Researcher: A binder must repay the cost of stripping water from a protein surface with well-fitted side chains and hydrogen bonds. How can a nanobody do that on the strands and loops of this DUF1287 domain-containing protein from Bacteroidota?

Target: MPNLRRFFERHNSSIAVTSLESDYLPGDIVSWVLSNGLTHIGIVSSNKIKGGANRYYIVHNIGAGQVYEDCLFQFKITGHYRYEP

Starting nanobody: QVQLVESGGGLVQPGGSLRLSCAASGSGPLYGGVGWYRQAPGKQRELVAHITYGGRTNYADSVKGRFTISRDNAKNTVYLQMNSLKPEDTAVYYCNEDAYYGSTITGGYYGASDSWGQGTQVTVSS

Folding the sequences together gives this model.
Amino acid sequence: MPNLRRFFERHNSSIAVTSLESDYLPGDIVSWVLSNGLTHIGIVSSNKIKGGANRYYIVHNIGAGQVYEDCLFQFKITGHYRYEP
Amino acid sequence: QVQLVESGGGLVQPGGSLRLSCAASGSGPLYGGVGWYRQAPGKQRELVAHITYGGRTNYADSVKGRFTISRDNAKNTVYLQMNSLKPEDTAVYYCNEDAYYGSTITGGYYGASDSWGQGTQVTVSS
């Protein structure tokens, strides 16, 4: 089974990886690489970070449950995907 | 995980400055957030400053305005510029990369890794 990155690239859903917060919109999928070579994937939520930031909490599974974290730029982003019906 | 090597410590007078460096052992990449921590004799290790891969910073109240954390992702290196040093800043300073704890299948969480370097001694004394 192809990984999620290859799926979105094959369906032309891949969009640029940028350092600009406003480029990451609710429903977008983001992938990161960790220094040990493992990858992680999350979804940009609709929960906007307060205080004038132009970014949203990331929804991902951590531990026993789903969590919302302000981690968009915490690690190196390797992919950014948007699926449009 | 990646073990980081600290350098740049030394003996300085009160009011002096030092710049600490934090680099991956070997040629490994540094893709995570990095924290600087310090431990004085008889005390617990405490977070001093943190920087994400994307450059967002956070500081302990005791060092705000005096210390600046920065990073050069092309060099896989993180720095701590320490100005207006006080005797209370005397400690061994460690850097540590955020790690993902748990399984990629069941999820996990981010925090300081269990892998600590030898640190670099900072001594502020007349």

Modeller: Every structure and binding outcome here is a computed prediction, with nothing measured. Numbering is sequential along each chain, not an antibody scheme. Each step makes replacements in the template, the best nanobody so far.

Researcher: The starting design has no reliable pose. What happens with isoleucine in place of Thr52, in CDR2?

Modeller: Predicted binding goes up, and this becomes the template. Ile52 rests against target Phe73 and Gln74, where a larger, nonpolar side chain probably suits the aromatic ring.

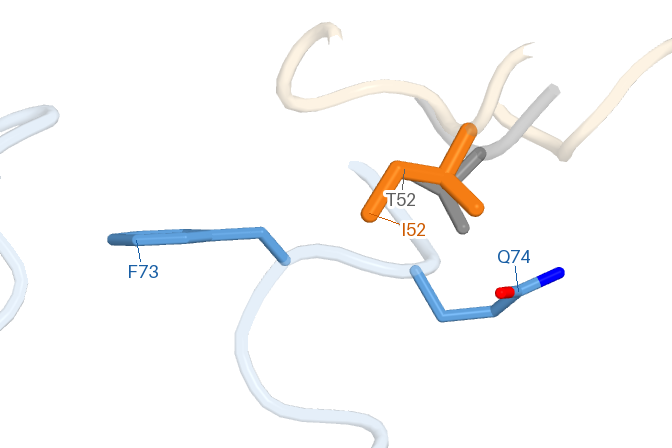
Isoleucine (orange) in place of Thr52 (gray), with target Phe73 and Gln74 (blue). Here and below, any dashes link polar atoms that lie close in one sampled model; the description keeps to bonds found in a majority of the models.

Researcher: Tyr31, in CDR1, contacts target Val33, Leu34, Ser35 and Lys76, and its backbone hydrogen-bonds to the last two. Does arginine in its place gain or lose affinity?

Modeller: It loses a great deal of predicted affinity, and no reliable pose remains. A flexible, charged chain may substitute poorly for the ring's packing.

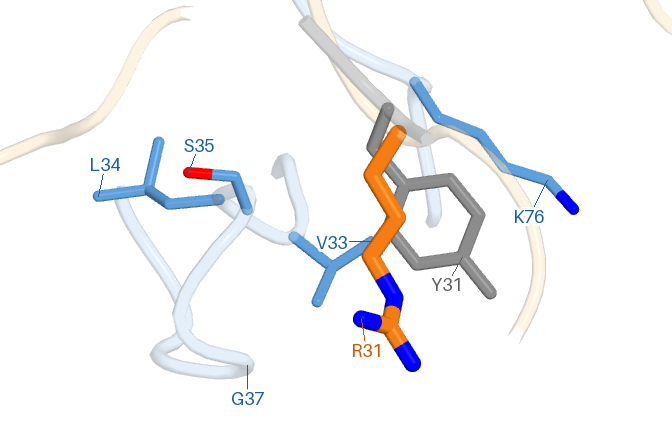
Arginine in place of Tyr31, with target Val33, Leu34, Ser35 and Lys76.

Researcher: Take asparagine in place of Gly32, aspartate in place of Gly54, isoleucine in place of Tyr100 and serine in place of Thr106. On the target, Gly32 grazes Ser35, Gln74 and Phe75, Gly54 bonds to Phe73's backbone, and CDR3's Tyr100 and Thr106 touch Phe75 and His60 respectively. Would these hurt?

Modeller: Yes, they are predicted to hurt. The pose shifts: Asn32 hydrogen-bonds to target Ser35, and Ile100 adds target Leu34, His40 and His60. However, binder positions 53 and 54 lose their backbone bonds, which may outweigh the gains.

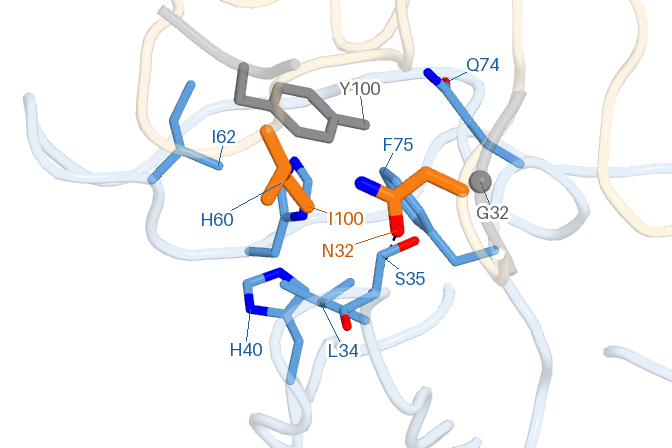
Isoleucine in place of Tyr100 and asparagine in place of Gly32, with target Leu34, Ser35, His40, His60 and Phe75.

Researcher: Would methionine in place of Tyr31, against target Val33 to Ser35 and Lys76, raise or lower binding?

Modeller: Lower it sharply, the prediction says, leaving no settled pose. Hydrophobicity alone seems insufficient here.

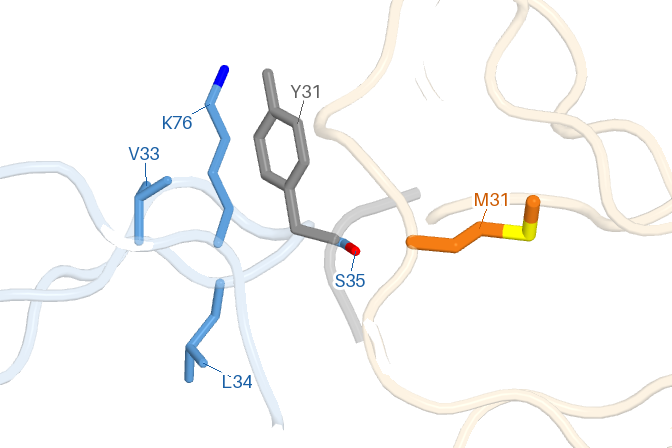
Methionine in place of Tyr31, laid onto the template's pose, with target Val33, Leu34, Ser35 and Lys76.

Researcher: Thr106 touches target His60. Explain what isoleucine in its place does.

Modeller: It leaves predicted binding about unchanged, so the template stays. In a shifted pose, Ile106 meets target Tyr57 while binder Val2 leaves target Ser35, perhaps an even trade.

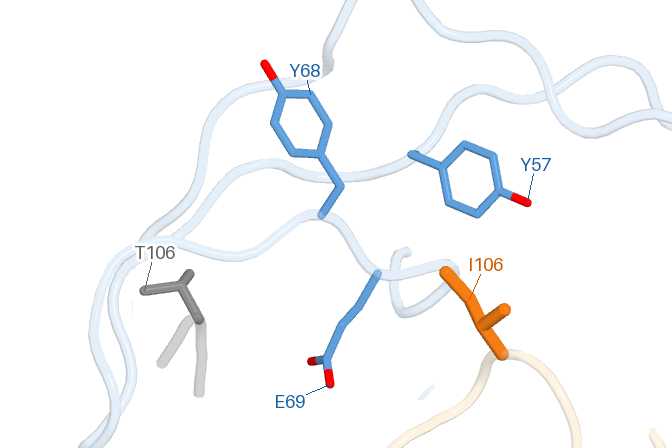
Isoleucine in place of Thr106, the template laid onto the new pose, with target Tyr57, Tyr68 and Glu69.

Researcher: What happens with arginine in place of Gly33, asparagine in place of Tyr53 and glutamate in place of Tyr110? Gly33 grazes target Gln74, Tyr110 leans on it, and Tyr53 bonds to its backbone while contacting target Phe75 and Lys76.

Modeller: Predicted binding falls steeply, with no dependable pose. Lost aromatic packing or crowding by arginine could be responsible.

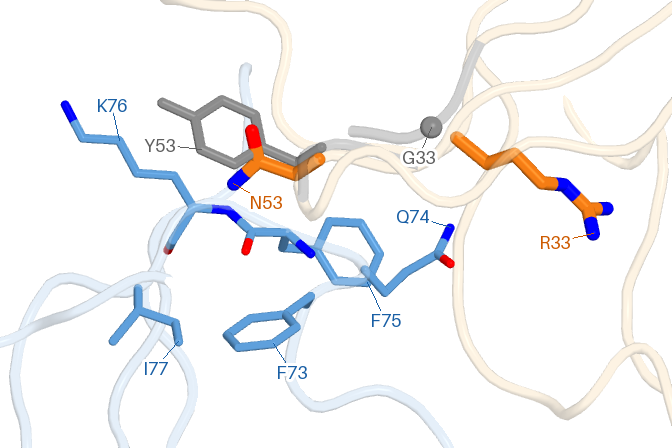
Asparagine in place of Tyr53 and arginine in place of Gly33, laid onto the template's pose, with target Phe73 to Ile77.

Researcher: Does phenylalanine in place of Tyr110, beside target Gln74, gain or lose affinity?

Modeller: Neither, by prediction, so it is not kept. Phe110 contacts target Glu69, Cys71, Gln74 and Phe75, but that wider reach brings no evident benefit.

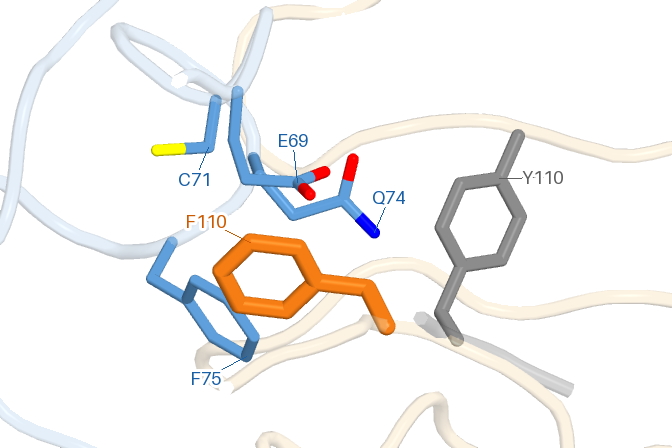
Phenylalanine in place of Tyr110, with target Glu69, Cys71, Gln74 and Phe75.

Researcher: Would aspartate in place of Tyr31, by target Leu34 and Lys76, hurt?

Modeller: Yes, it is predicted to hurt badly, and the pose becomes uncertain. Despite the nearby lysine, a short carboxylate is probably costly to bury and covers too little surface.

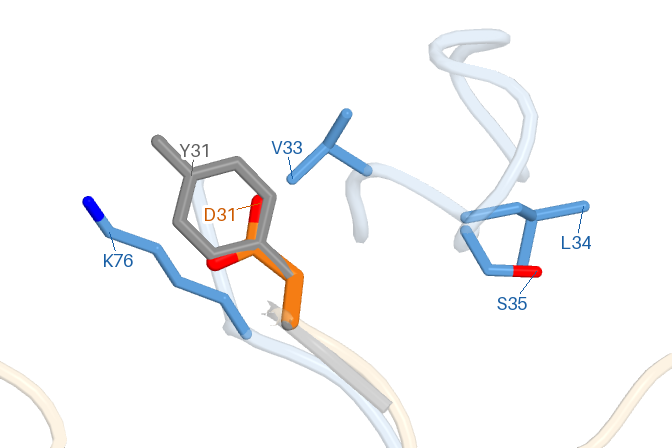
Aspartate in place of Tyr31, with target Val33, Leu34, Ser35 and Lys76.

Researcher: Consider lysine in place of both Tyr31 and Arg56, phenylalanine in place of Ile105 and glutamate in place of Tyr110. The tyrosines have the contacts described, Arg56 forms a salt bridge with target Asp70 near target Arg55, and Ile105 has no steady partner. Would binding rise or fall?

Modeller: It is expected to fall a long way, without a trustworthy pose. Losing Tyr31 may be enough, though this step cannot separate the causes.

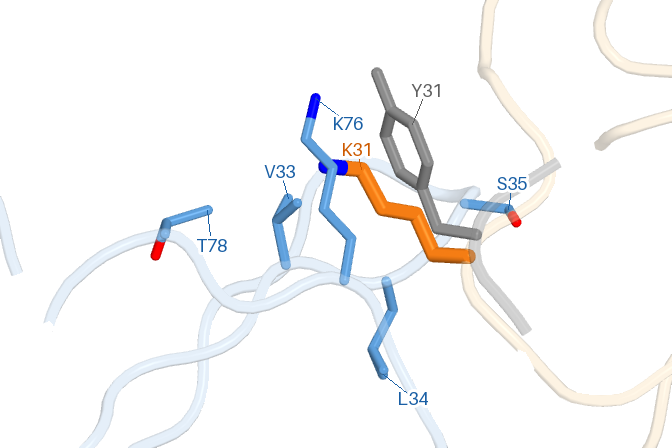
Lysine in place of Tyr31, laid onto the template's pose, with target Val33, Leu34, Ser35 and Lys76.

Researcher: Explain the effect of phenylalanine in place of both Tyr31 and Tyr53, tyrosine in place of Thr106 and tryptophan in place of Tyr110. The first two share target Lys76, and the others touch target His60 and Gln74.

Modeller: They severely impair predicted binding, and no clear pose emerges. The missing hydroxyls might matter, or the bulkier CDR3 might not fit.

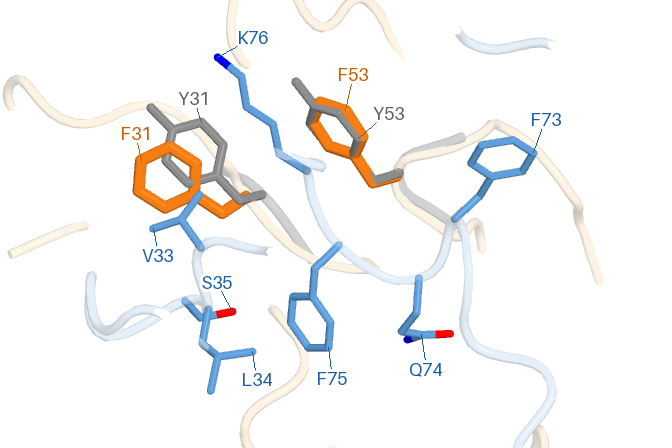
Phenylalanine in place of Tyr31 and Tyr53, with target Val33 to Ser35 and Phe73 to Lys76.

Researcher: What happens with tryptophan in place of Arg56, near target Asp70 and Arg55?

Modeller: Computed binding drops sharply, and the nanobody cannot be placed reliably. The salt bridge is no longer possible, and a bulky ring may suit this charged patch poorly.

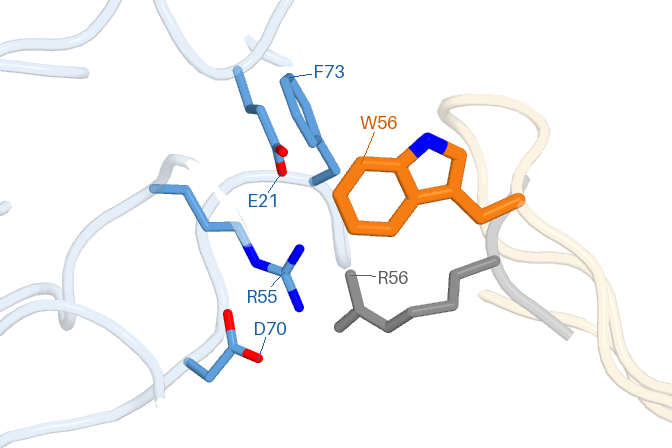
Tryptophan in place of Arg56, with target Glu21, Arg55, Asp70 and Phe73.

Researcher: Next come lysine in place of Arg56, tyrosine in place of Thr104, asparagine in place of Gly108 and glycine in place of Tyr110. In order, the old residues pair with target Asp70, graze target His40, graze target Glu69 and touch target Gln74. Is affinity gained or lost?

Modeller: Predicted affinity is gained, and all four enter the template. The pose shifts, Tyr104 lies against target Asn61, Ile62 and Gly63, and binder Tyr100 and Gly102 reach target Asn36. This new CDR3 packing may explain it, though no replacement is isolated. The salt bridge and position 110's contact disappear, so neither seems essential.

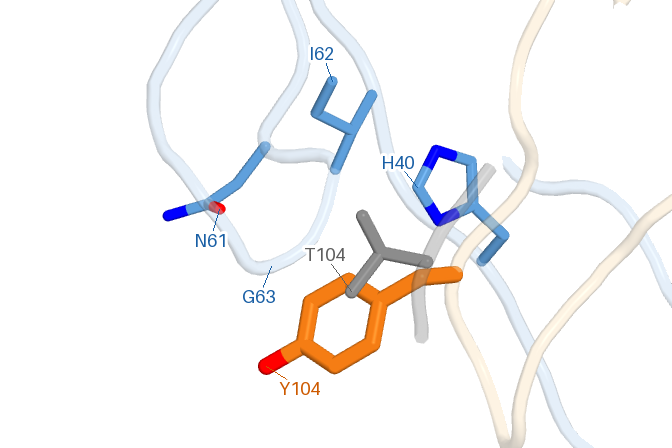
Tyrosine in place of Thr104, with target His40, Asn61, Ile62 and Gly63.

Researcher: Would proline in place of Gly33, isoleucine in place of Tyr100 and phenylalanine in place of Tyr101 hurt? Gly33 now bonds to target Gln74's backbone, Tyr100 contacts target Leu34 to Asn36 and Phe75, and Tyr101 has no steady contact.

Modeller: No, they are predicted to help, and all three are carried forward. In another shifted pose, Phe101 nestles among target Trp32, Leu34, His40, His60, Cys71 and Phe75, while Ile100 makes only light contact. Pro33 meets target Gln74 and Phe75, and binder Ile105 reaches target Val67 and Glu69. Burying a nonpolar ring in that aromatic pocket plausibly contributes, but the credit belongs to the set.

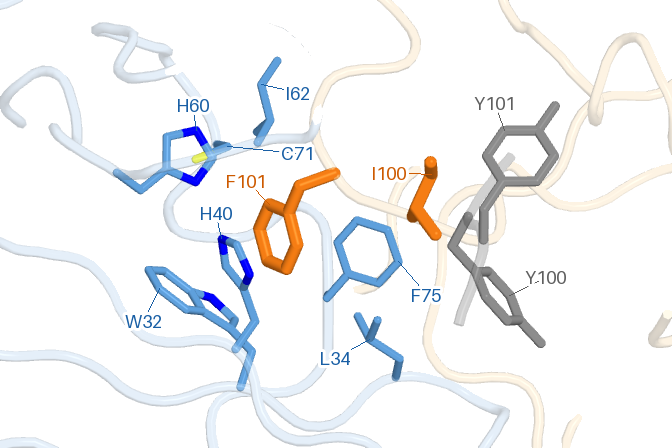
Phenylalanine in place of Tyr101 and isoleucine in place of Tyr100, the old binder laid onto the new pose, with target Trp32, Leu34, His40, His60 and Phe75.

Researcher: Take isoleucine in place of Tyr31, phenylalanine in place of Ile100 and histidine in place of Phe101. Tyr31 holds its earlier contacts, Ile100 grazes target Leu34 and Phe75, and Phe101 fills the pocket. Would these raise or lower binding?

Modeller: Lower it greatly, by prediction. Phe100 takes over much of the pocket, His101 and binder Ile105 disengage, and Ile31 keeps its packing but loses the bond to target Ser35. A ring supplied from the neighbouring position may distort the loop, though losing Tyr31 could also explain it.

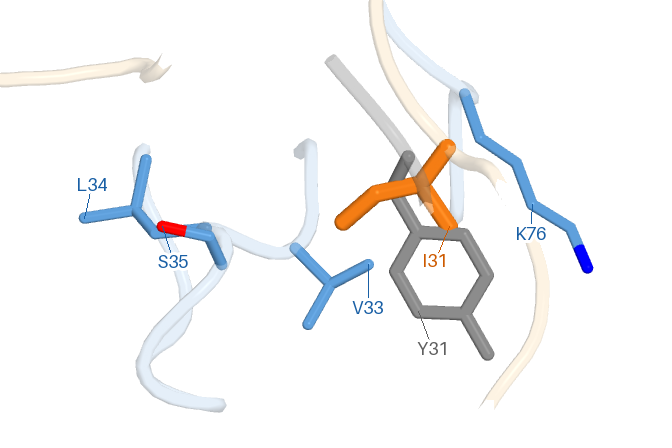
Isoleucine in place of Tyr31, with target Val33, Leu34, Ser35 and Lys76.

Researcher: Gly32 only brushes target Ser35, Gln74 and Phe75. Explain what asparagine in its place does alone.

Modeller: It strongly impairs modelled binding. Asn32 adds packing and hydrogen bonds to target Ser35, but binder Tyr31 loses its backbone bond to target Lys76. Glycine probably permits the loop shape that bond needs.

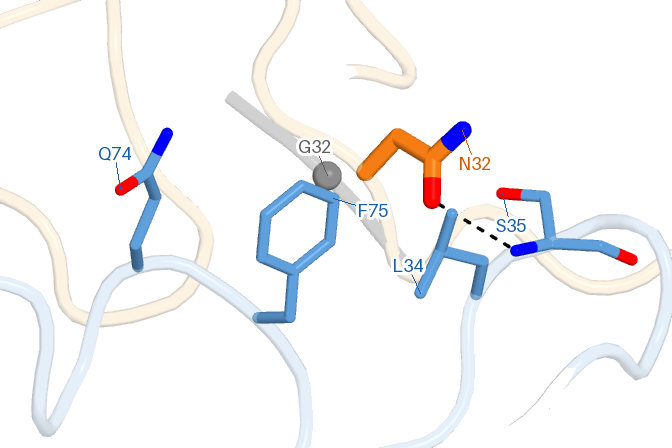
Asparagine in place of Gly32, with target Leu34, Ser35, Gln74 and Phe75.

Researcher: What happens with phenylalanine in place of Tyr31, alanine in place of Pro33, isoleucine in place of Tyr53 and valine in place of Ile105? The first three line target Gln74 to Lys76, and the last touches target Val67 and Glu69.

Modeller: Predicted binding goes far down, with no convincing pose. Trimming several interface residues together may remove too much support.

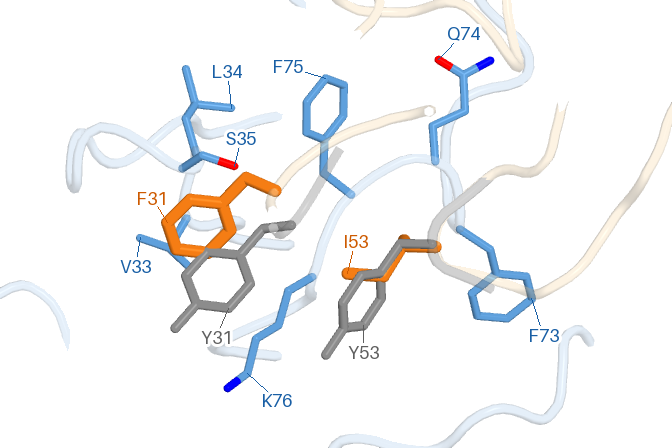
Phenylalanine in place of Tyr31 and isoleucine in place of Tyr53, laid onto the template's pose, with target Val33 to Ser35 and Phe73 to Lys76.

Researcher: Ala112, in CDR3, has no steady contact. Does leucine in its place gain or lose affinity?

Modeller: It loses predicted affinity. Leu112 reaches target Leu34, Ser35 and Asn36, and the binder's backbone gains bonds to target Glu69, so the contacts do not explain the loss.

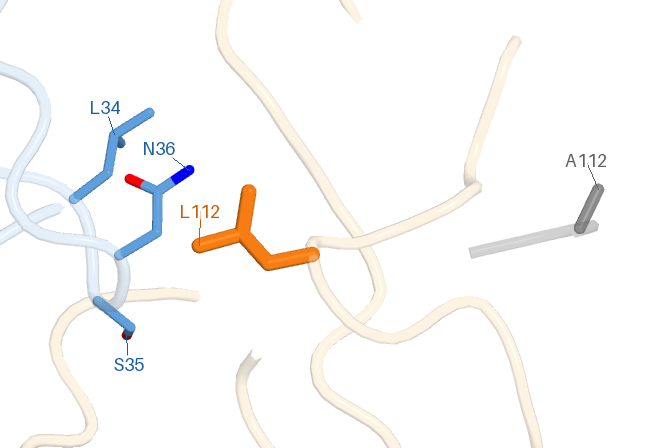
Leucine in place of Ala112, the template laid onto the new pose, with target Leu34, Ser35 and Asn36.

Researcher: Would glycine in place of Ser103, another CDR3 residue without a steady partner, hurt?

Modeller: No real effect is predicted, and the template stays. Gly103 also stays free, which may explain the tolerance, although binder Gly102 gains a backbone bond to target Glu69.

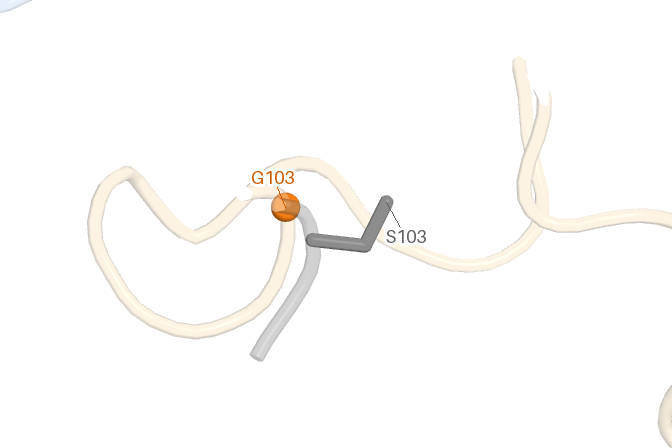
Glycine in place of Ser103, with no target residue close enough to draw.

Researcher: Would tryptophan in place of Phe101, in the pocket around target Trp32 and Phe75, raise or lower binding?

Modeller: It is expected to lower it sharply. Trp101 touches the same target residues, so the contacts offer no explanation. Perhaps the larger ring strains the fit.

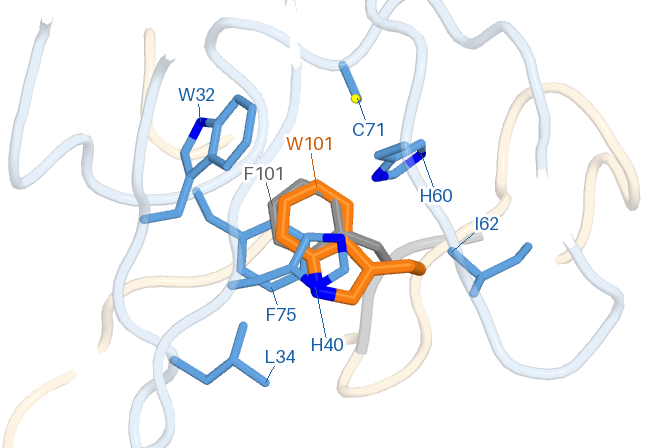
Tryptophan in place of Phe101, with target Trp32, Leu34, His40, His60, Cys71 and Phe75.

Researcher: Which design comes out best overall?

Modeller: The template carrying Pro33, Ile52, Lys56, Ile100, Phe101, Tyr104, Asn108 and Gly110. It is predicted to bind far better than the start, with a confidently modelled interface.

Its sequence: QVQLVESGGGLVQPGGSLRLSCAASGSGPLYGPVGWYRQAPGKQRELVAHIIYGGKTNYADSVKGRFTISRDNAKNTVYLQMNSLKPEDTAVYYCNEDAIFGSYITGNYGGASDSWGQGTQVTVSS

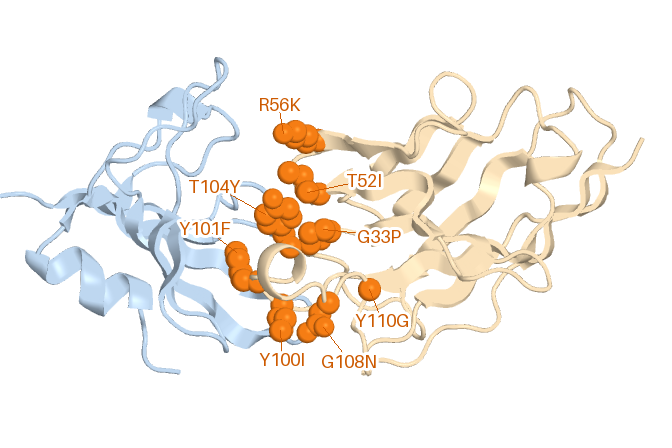
The final complex, with the target pale blue, the binder pale orange and side chains that differ from the start as orange spheres.

Researcher: What does this target want from a binder?

Modeller: The predictions favor backbone pairing along target Phe73 to Lys76, supplied by binder Tyr31, Tyr53 and Gly54, with nonpolar Ile52 and Pro33 packed alongside. They favor phenylalanine at binder position 101 for the aromatic pocket, supported by Ile105 against target Val67 and Glu69, and by a hydrogen bond from Glu97 to target Ser35.

They also favor keeping the binder's Tyr31, since every variant lacking it fares far worse, along with glycine at 32 and arginine or lysine at 56. They argue against tryptophan at 56 or 101, leucine at 112, and bulkier side chains that gain contacts while breaking the backbone bonds of positions 31, 53 or 54.